Client: The target is a DUF2059 domain-containing protein from Bacteroidales: MKKIILTLILALTASTAMLKAQAAISPEFEADIRKALTLTKGKETMSATMSATFEGMSAQLGMTAEETQAMSRFIVDKIYPKVEVKMIELWASHFTHEEVKGIVAFYETPVGRKMGEKAPVLAAEGAKIGAGLSSDIQAAVMQFMQQKK

The starting minibinder is: SKELQEVLQENRTKMEELMRRFFKAFKDYMATDPDDPKHEEYAEKALELLEEMFESQEETARKIEEIIANS

Predicted structure:
């Protein structure tokens, strides 16, 4: 249990280290990507997802929900500047500057703003749904293995 | 492979130790008054341990890549 969740956190960290976007990024392109990351609530989504994961481990950690939320904020506040640099490189490798301007324009519409505002809670609740399904799958596998004798 | 299983086991052992120390430092940070000089000391210790965890993961990723490349 602890080891599976810890492995997921470590795998997410390791996968971001494997991408190399070496193209030069103009200051204007970088600024528009950063604006898109802000409008899409990238930092808040990372914090909410991490908090949801740690809340699923609260009994194992001996921590309250408030403590897990505070811990998630502490971690994200310290690491997000490094994550943001890598995210800017990732976006620049997948989008043109014109496409990023279009993404920004969409998130500045009323429905786009609502999508941005809801992103953290949807990600956190999605993580809890996925954790519940993974637990159910593990239980079914263990029952099957016991029945094989 | 056996070599891969050993790298993963070493990483798991190291990460469990670092994570335990990180949680302790973070709890000390939460329990300390923000005006106490120790509050910032605990924050810095927690940050150092967090950075060690990320560095350890980068090293493990390199070892895994080398094992795959040589297989």
């Amino acid at each position: 249990m602890k080891k599976i969740i810890l492995t997921l956190i470590l795998a997410l960290t390791a996968s971001t280290a494997m991408l190399k976007a070496q193209a030069a990024i103009s200051p204007e392109f970088e600024a528009d990507i950063r604006k898109a990351l802000t409008l899409t609530k990238g930092k808040e989504t990372m914090s909410a997802t991490m908090s949801a994961t740690f809340e699923g481990m609260s009994a194992q950690l001996g921590m309250t929900a408030e403590e897990t939320q505070a811990m998630s904020r502490f971690i994200v506040d310290k690491i997000y500047p490094k994550v943001e640099v890598k995210m800017i490189e990732l976006w620049a490798s997948h989008f043109t500057h014109e496409e990023v301007k279009g993404i920004v324009a969409f998130y500045e519409t009323p429905v786009g703003r609502k999508m941005g505002e809801k992103a953290p809670v949807l990600a956190a609740e999605g993580a809890k749904i996925g954790a519940g399904l993974s637990s159910d799958i593990q239980a079914a596998v263990m029952q099957f293995m016991q029945q094989k004798k | 492979s056996k070599e891969l299983q050993e790298v993963l086991q070493e990483n798991r052992t190291k990460m469990e130790e670092l994570m335990r120390r990180f949680f302790k430092a973070f709890k000390d940070y939460m329990a300390t008054d923000p005006d106490d000089p120790k509050h910032e000391e605990y924050a810095e210790k927690a940050l150092e341990l967090l950075e060690e965890m990320f560095e350890s993961q980068e090293e493990t990723a390199r070892k895994i890549e080398e094992i795959i490349a040589n297989s």

What does the site look like?

Consultant: It is largely helical and hydrophobic. The binder's first helix sets Phe22, Phe23 and Phe26 against a target patch comprising Leu61, Met63, Ala70, Met71, Phe74 and Ile75. Its second helix reaches target Phe74, Ile75, Lys78 and Ile79. All structures and binding effects here are computed, not measured. Each round is compared with the template, the best design so far.

Client: What is the expected effect of p.Tyr29Gln/p.Glu65Gln on binding?

Consultant: It is expected to diminish binding. Binder Tyr29 only grazes target Phe74, and binder Glu65 has no steady partner. The mutant cannot be placed confidently, and those sparse contacts do not explain why.

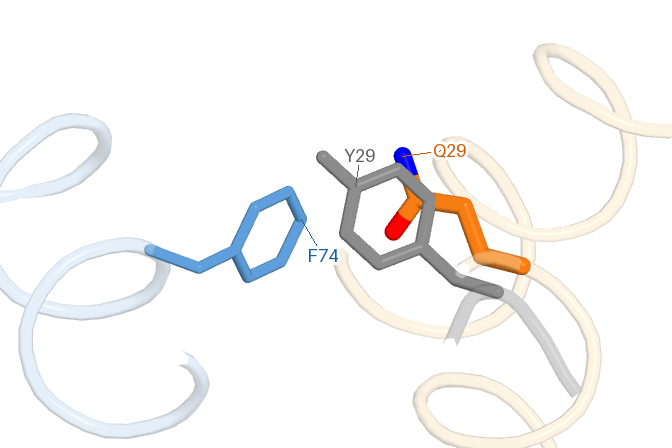
Position 29 under p.Tyr29Gln beside target Phe74, with the old side chain gray, the new one orange and target residues blue. Each close-up shows one of several predicted models, with close polar atoms joined by dashes; the discussion ignores those that don't recur across predictions.

Client: Does p.Phe26Val/p.Leu50Trp cost us anything?

Consultant: Yes, a large loss is predicted, with no reliable pose. Binder Phe26 lies against target Met63, Ala70, Met71 and Phe74, and Leu50 against target Ile75 and Ile79. Valine may leave a hollow, while tryptophan may crowd its site.

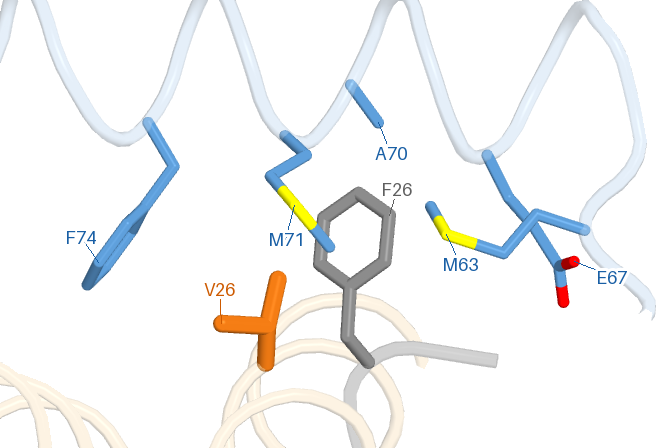
p.Phe26Val with target Met63, Glu67, Ala70, Met71 and Phe74.

Client: Identify the impact of p.Glu16Met/p.Phe23Asn.

Consultant: Predicted binding strength decreases, and the pose becomes uncertain. Binder Glu16 has no steady contact, but Phe23 covers target Leu61 and Met71. Small, polar asparagine is probably a poor match for those greasy side chains.

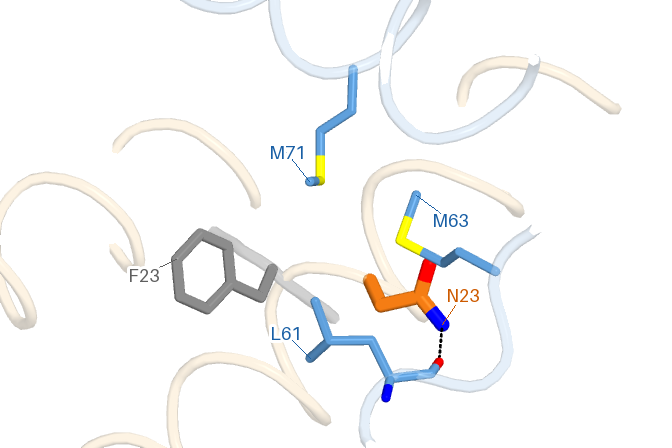
p.Phe23Asn with target Leu61, Met63 and Met71.

Client: What should we expect from p.Leu47Glu/p.Ala61Glu?

Consultant: Greatly enhanced binding is expected, and this becomes the template. Like the leucine, binder Glu47 rests against target Lys78, but it adds a salt bridge: lysine offers both a hydrocarbon stem and a charged tip. Binder position 61 has no steady contact before or after, and Leu50 gains target Phe74. Charge pairing is a plausible cause, though neither mutation appears alone.

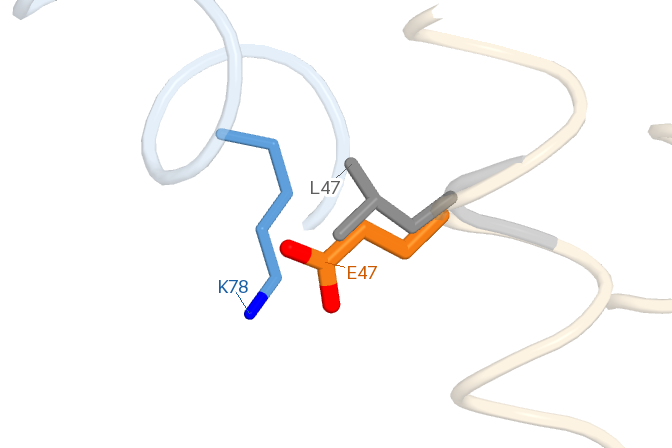
p.Leu47Glu with target Lys78.

Client: Is there a cost to p.Glu16Gln/p.Phe26Val?

Consultant: Yes, the predicted loss is large, and no dependable pose emerges. Binder Glu16 has no steady contact to give up, so suspicion falls on removing the Phe26 ring from target Met71, Phe74 and their neighbors.

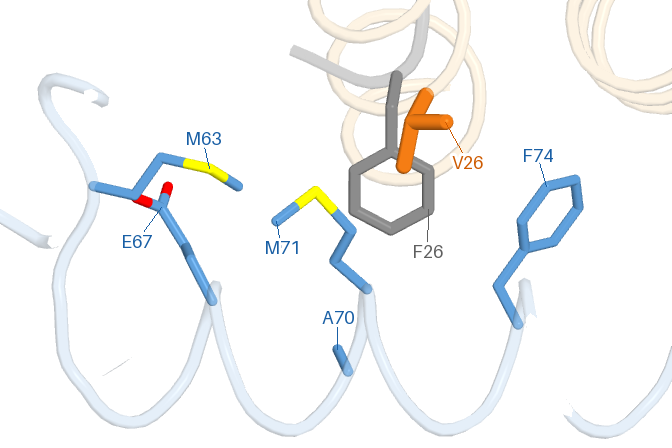
p.Phe26Val amid target Met63, Glu67, Ala70, Met71 and Phe74.

Client: How does p.Phe23Met/p.Leu50Tyr affect binding strength?

Consultant: It falls sharply in the prediction. Binder Met23 keeps target Leu61 and Met71 and adds Met63. Tyr50 keeps target Ile75 but trades Phe74 and Lys78 for Ile79. Binder Lys27 and Phe54 lose packing, and Glu58 loses its salt bridge to target Lys86. The bulkier tyrosine may be shifting the binder.

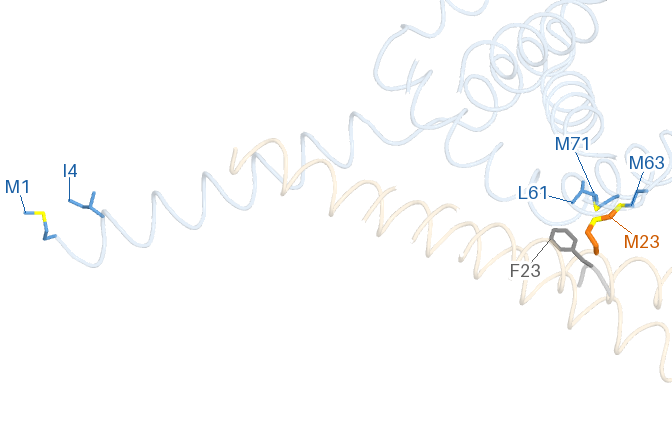
p.Phe23Met with target Met1, Ile4, Leu61, Met63 and Met71.

Client: What is the expected effect of p.Phe26Ile/p.Glu58Met?

Consultant: Much weaker binding is expected, without a trustworthy pose. Isoleucine is hydrophobic but lacks the broad face binder Phe26 presents to target Met71 and Phe74. Methionine also cannot replace Glu58's salt bridge to target Lys86. Either could matter.

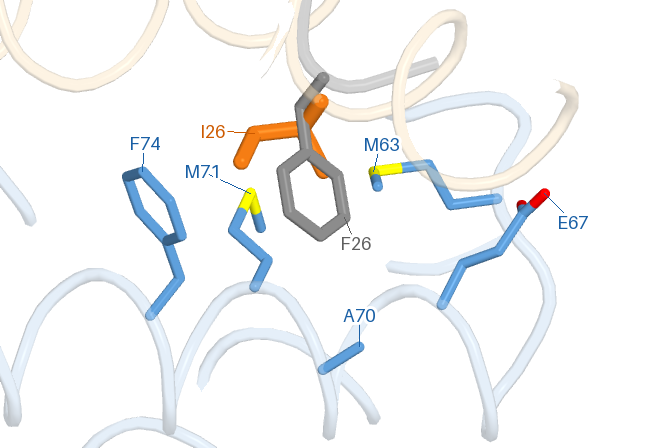
p.Phe26Ile with target Met63, Glu67, Ala70, Met71 and Phe74.

Client: Do we lose anything with p.Leu50Met/p.Phe54Tyr?

Consultant: Yes, predicted binding drops. Binder position 50 still meets target Phe74, Ile75 and Lys78, and position 54 still meets target Lys82. The partners are unchanged, so they leave the loss unexplained.

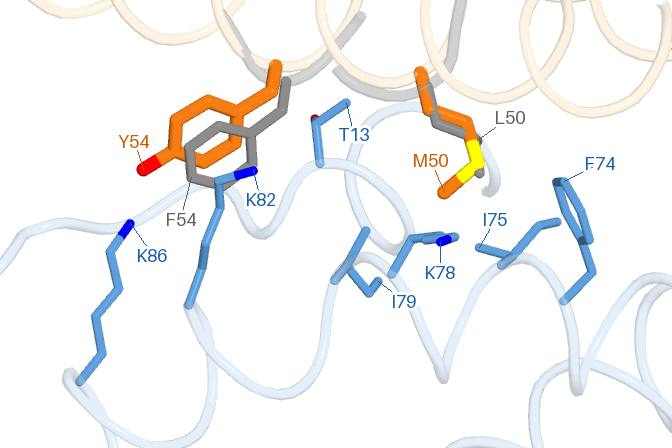
p.Leu50Met/p.Phe54Tyr with target Thr13, Phe74, Ile75, Lys78, Ile79, Lys82 and Lys86.

Client: Identify the impact of p.Ala43Ile/p.Gln57Phe.

Consultant: Predicted strength is essentially unaffected, so the template stays. Binder Ile43 settles onto target Phe74, which alanine only brushes, while position 57 has no steady partner either way. Binder Met30 gains target Ala70, but Phe26 loses target Met63. The added hydrophobic bulk brings no clear return.

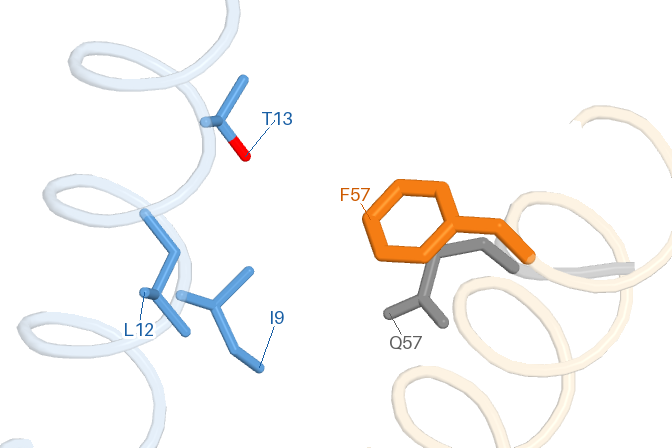
p.Gln57Phe with target Ile9, Leu12 and Thr13.

Client: What should p.Met19Gln/p.Phe22Leu do?

Consultant: It is expected to diminish binding greatly. Binder Phe22 spans target Met71, Phe74 and Ile75, whereas leucine retains only Ile75. Binder position 19, previously unengaged, reaches target Met57, as does Phe23. Binder Phe54 gains target Ile79, but Leu50 loses target Phe74 and Glu58 its salt bridge. The new contacts apparently cannot compensate.

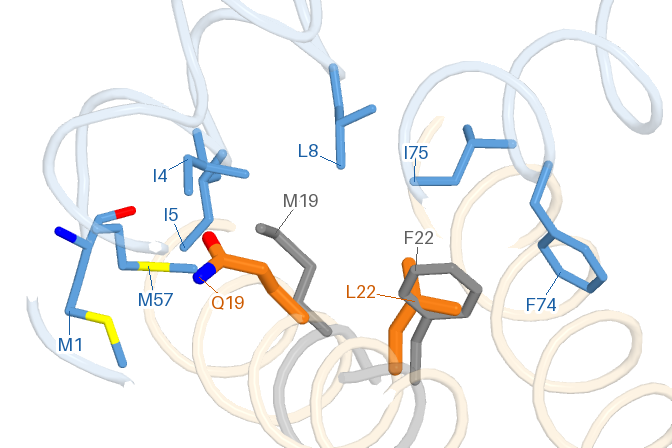
p.Met19Gln/p.Phe22Leu with target Met1, Ile4, Ile5, Leu8, Met57, Phe74 and Ile75.

Client: Does p.Lys27Asn/p.Glu61Ile cost us binding?

Consultant: Yes, a loss is predicted. In the template, binder Lys27 hydrogen-bonds to the backbone of target Leu61 and leans on Met63. Asparagine does neither, probably because it is too short. Binder Ile61 merely skims target Thr13 and Thr16, and Phe26 loses target Met63.

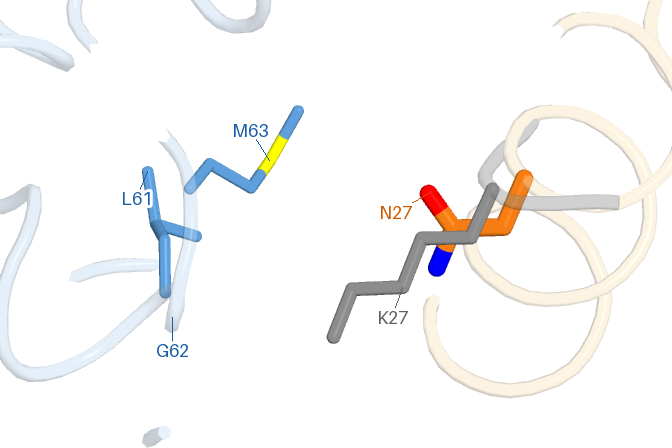
p.Lys27Asn with target Leu61, Gly62 and Met63.

Client: What is the impact of p.Phe26Gly/p.Ala43Leu?

Consultant: Computed binding strength decreases steeply, with no credible pose. Glycine removes the whole side chain from binder position 26 and tends to destabilize helices. Leucine at 43, where alanine just reaches target Phe74, does not rescue the design.

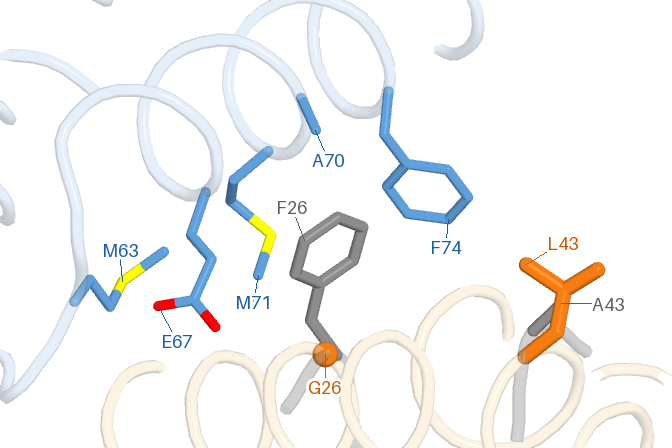
p.Phe26Gly/p.Ala43Leu with target Met63, Glu67, Ala70, Met71 and Phe74.

Client: What effect do you expect from p.Asn11Phe/p.Ala46Met?

Consultant: Far weaker predicted binding. Binder position 11 goes from no steady contact to grazing target Ile9. Met46 touches target Phe74 as alanine does, but binder Phe26 loses Phe74 and picks up target Glu67, while Lys27 loses target Met63. The longer methionine may be displacing the Phe26 ring.

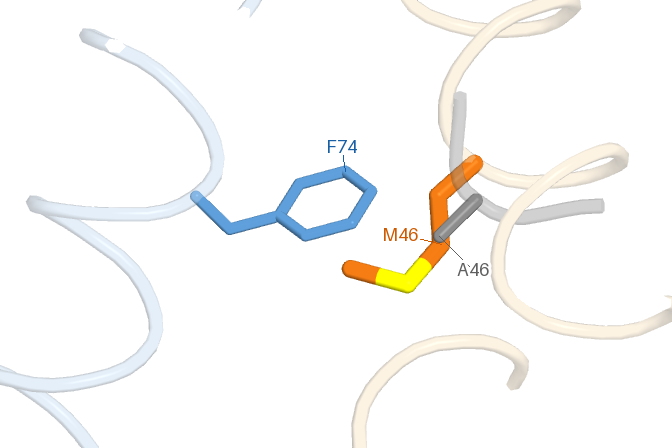
p.Ala46Met with target Phe74.

Client: Is any binding lost with p.Phe23Tyr/p.Met53Val?

Consultant: Yes, according to the prediction. Binder Tyr23 retains target Leu61 and Met71, position 53 stays without a steady partner, and Met30 gains target Ala70. The contacts offer no explanation, though a hydroxyl may suit this oily spot poorly, and valine is a weaker helix former.

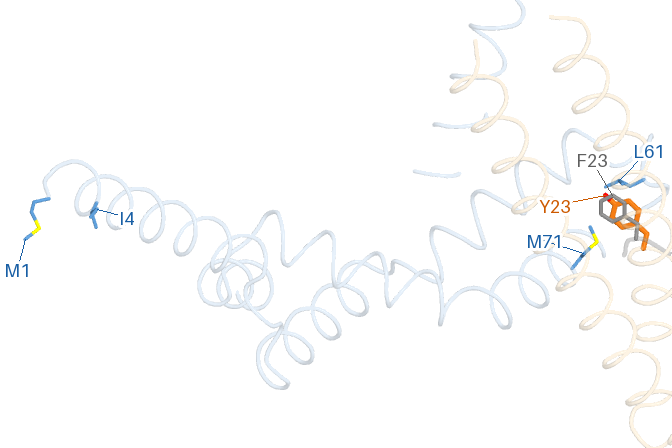
p.Phe23Tyr with target Met1, Ile4, Leu61 and Met71.

Client: Identify the impact of p.Phe26Val/p.Glu47Ile.

Consultant: Predicted strength decreases heavily, and the pose is unresolved. The binder gives up both the ring against target Met71 and Phe74 and the charge pairing with target Lys78. Valine at 26 now accompanies a large loss with different partners, which points to it as a shared cause.

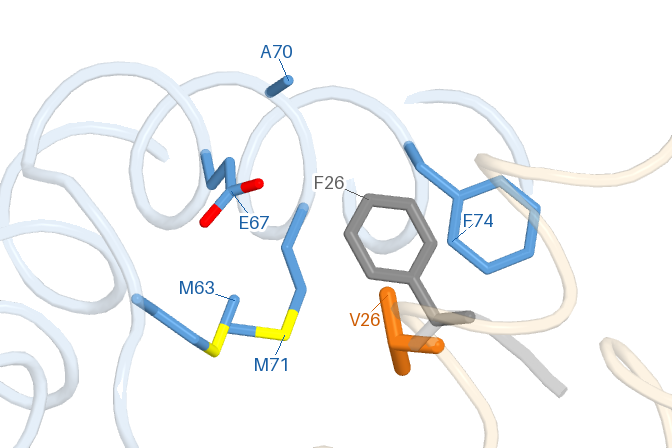
p.Phe26Val beside target Met63, Glu67, Ala70, Met71 and Phe74.

Client: What is the expected effect of p.Asp35Ser/p.Phe54Val?

Consultant: Little or none is expected, and the template stands. Binder position 35, in a loop, has no steady contact either way. Val54 keeps target Lys82 and adds Leu12, binder Glu58 switches its salt bridge from target Lys86 to Lys82, and Met30 gains target Ala70. A ring seems dispensable at 54.

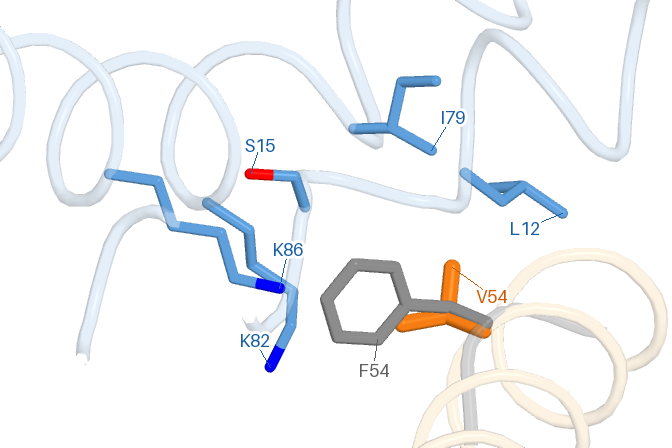
p.Phe54Val with target Leu12, Ser15, Ile79, Lys82 and Lys86.

Client: Does p.Phe22His/p.Met30Leu come at a cost?

Consultant: Yes, modelled binding weakens. Binder His22 holds target Phe74 and Ile75 but loses Met71, while Leu30 keeps target Glu67 but loses Met63. Histidine's smaller, more polar ring is probably only a partial substitute for phenylalanine.

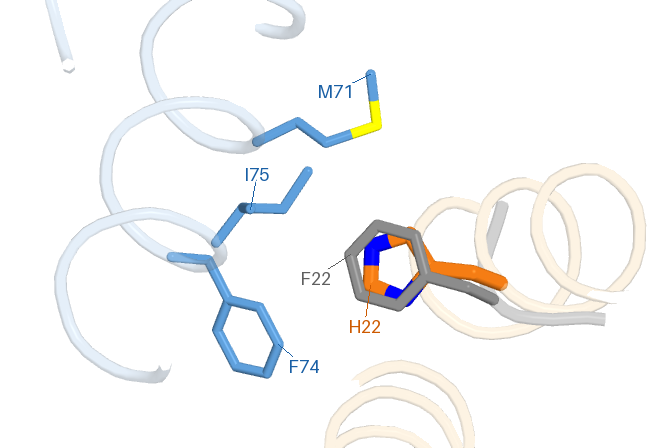
p.Phe22His with target Met71, Phe74 and Ile75.

Client: How does p.Phe22Met/p.Glu61Phe change binding strength?

Consultant: A large decrease is predicted. Binder Met22 keeps only target Ile75, as leucine does. Binder Phe61 finds target Thr13, Ala17 and Met18, where glutamate has no steady contact, and Phe54 and Glu58 gain target Thr16. These outlying additions seem not to offset thinner packing at the center.

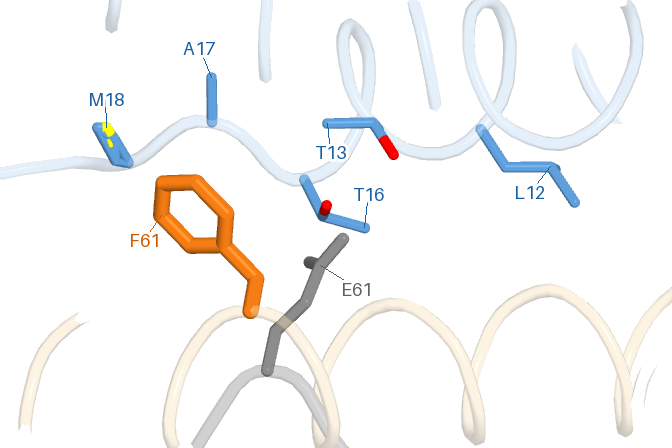
p.Glu61Phe with target Leu12, Thr13, Thr16, Ala17 and Met18.

Client: What do you expect from p.Met19Phe/p.Phe26Tyr?

Consultant: It is expected to enhance binding, and it becomes the template. Binder Phe19 lies against target Ile4, Ile5 and Leu8, where methionine has no steady contact. Tyr26 keeps target Met71 and Phe74, gives up Met63 and Ala70, and hydrogen-bonds to the Met71 backbone. Binder Phe23 gains target Met63, while Lys27 loses it and Glu47 loses its salt bridge. The new packing, the hydrogen bond or both may explain the gain.

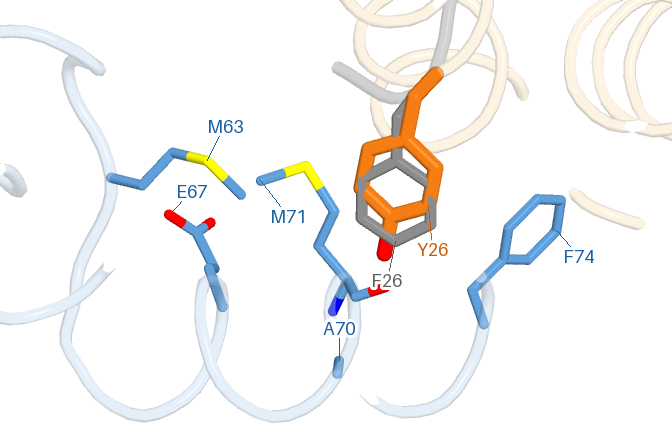
p.Phe26Tyr with target Met63, Glu67, Ala70, Met71 and Phe74.

Client: Which design is best overall?

Consultant: The one carrying p.Met19Phe/p.Phe26Tyr/p.Leu47Glu/p.Ala61Glu. It has a confidently modelled interface and is predicted to bind far better than the start: SKELQEVLQENRTKMEELFRRFFKAYKDYMATDPDDPKHEEYAEKAEELLEEMFESQEETERKIEEIIANS

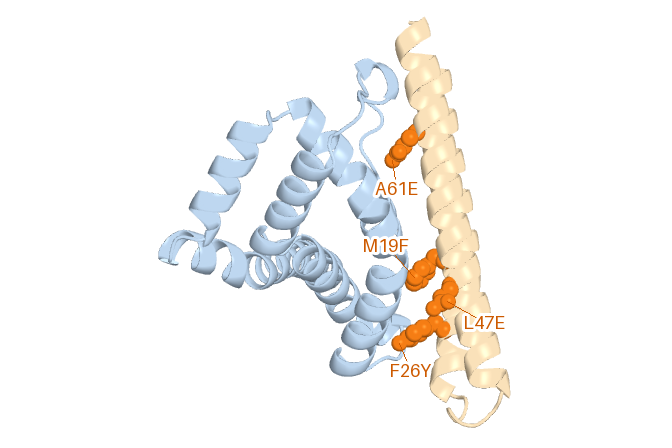
The whole final complex, with the target pale blue, the binder pale orange and side chains that differ from the start as orange spheres.

Client: What does this target want from a binder?

Consultant: The predictions favor aromatic rings over target Leu61, Met71, Phe74 and Ile75: phenylalanine at binder positions 22 and 23, and phenylalanine or tyrosine at 26. The best design extends that surface with Phe19 against the target's N-terminal helix. Around target Phe74, they favor a small residue at binder 46 and leucine at 50.

At the edges, they favor a long lysine at binder 27 and glutamates at 47 and 58, facing target Lys78 and Lys86, although the Lys78 bridge is absent from the best design. Binder Glu61 touches target Thr13 there, and position 54 appears to tolerate valine.

Mutations come in pairs, so these preferences are inferences. The predictions argue against small or aliphatic replacements at binder 22 and 26, polar groups at 23, extra bulk at 46 and 50, and trading central packing for peripheral contacts.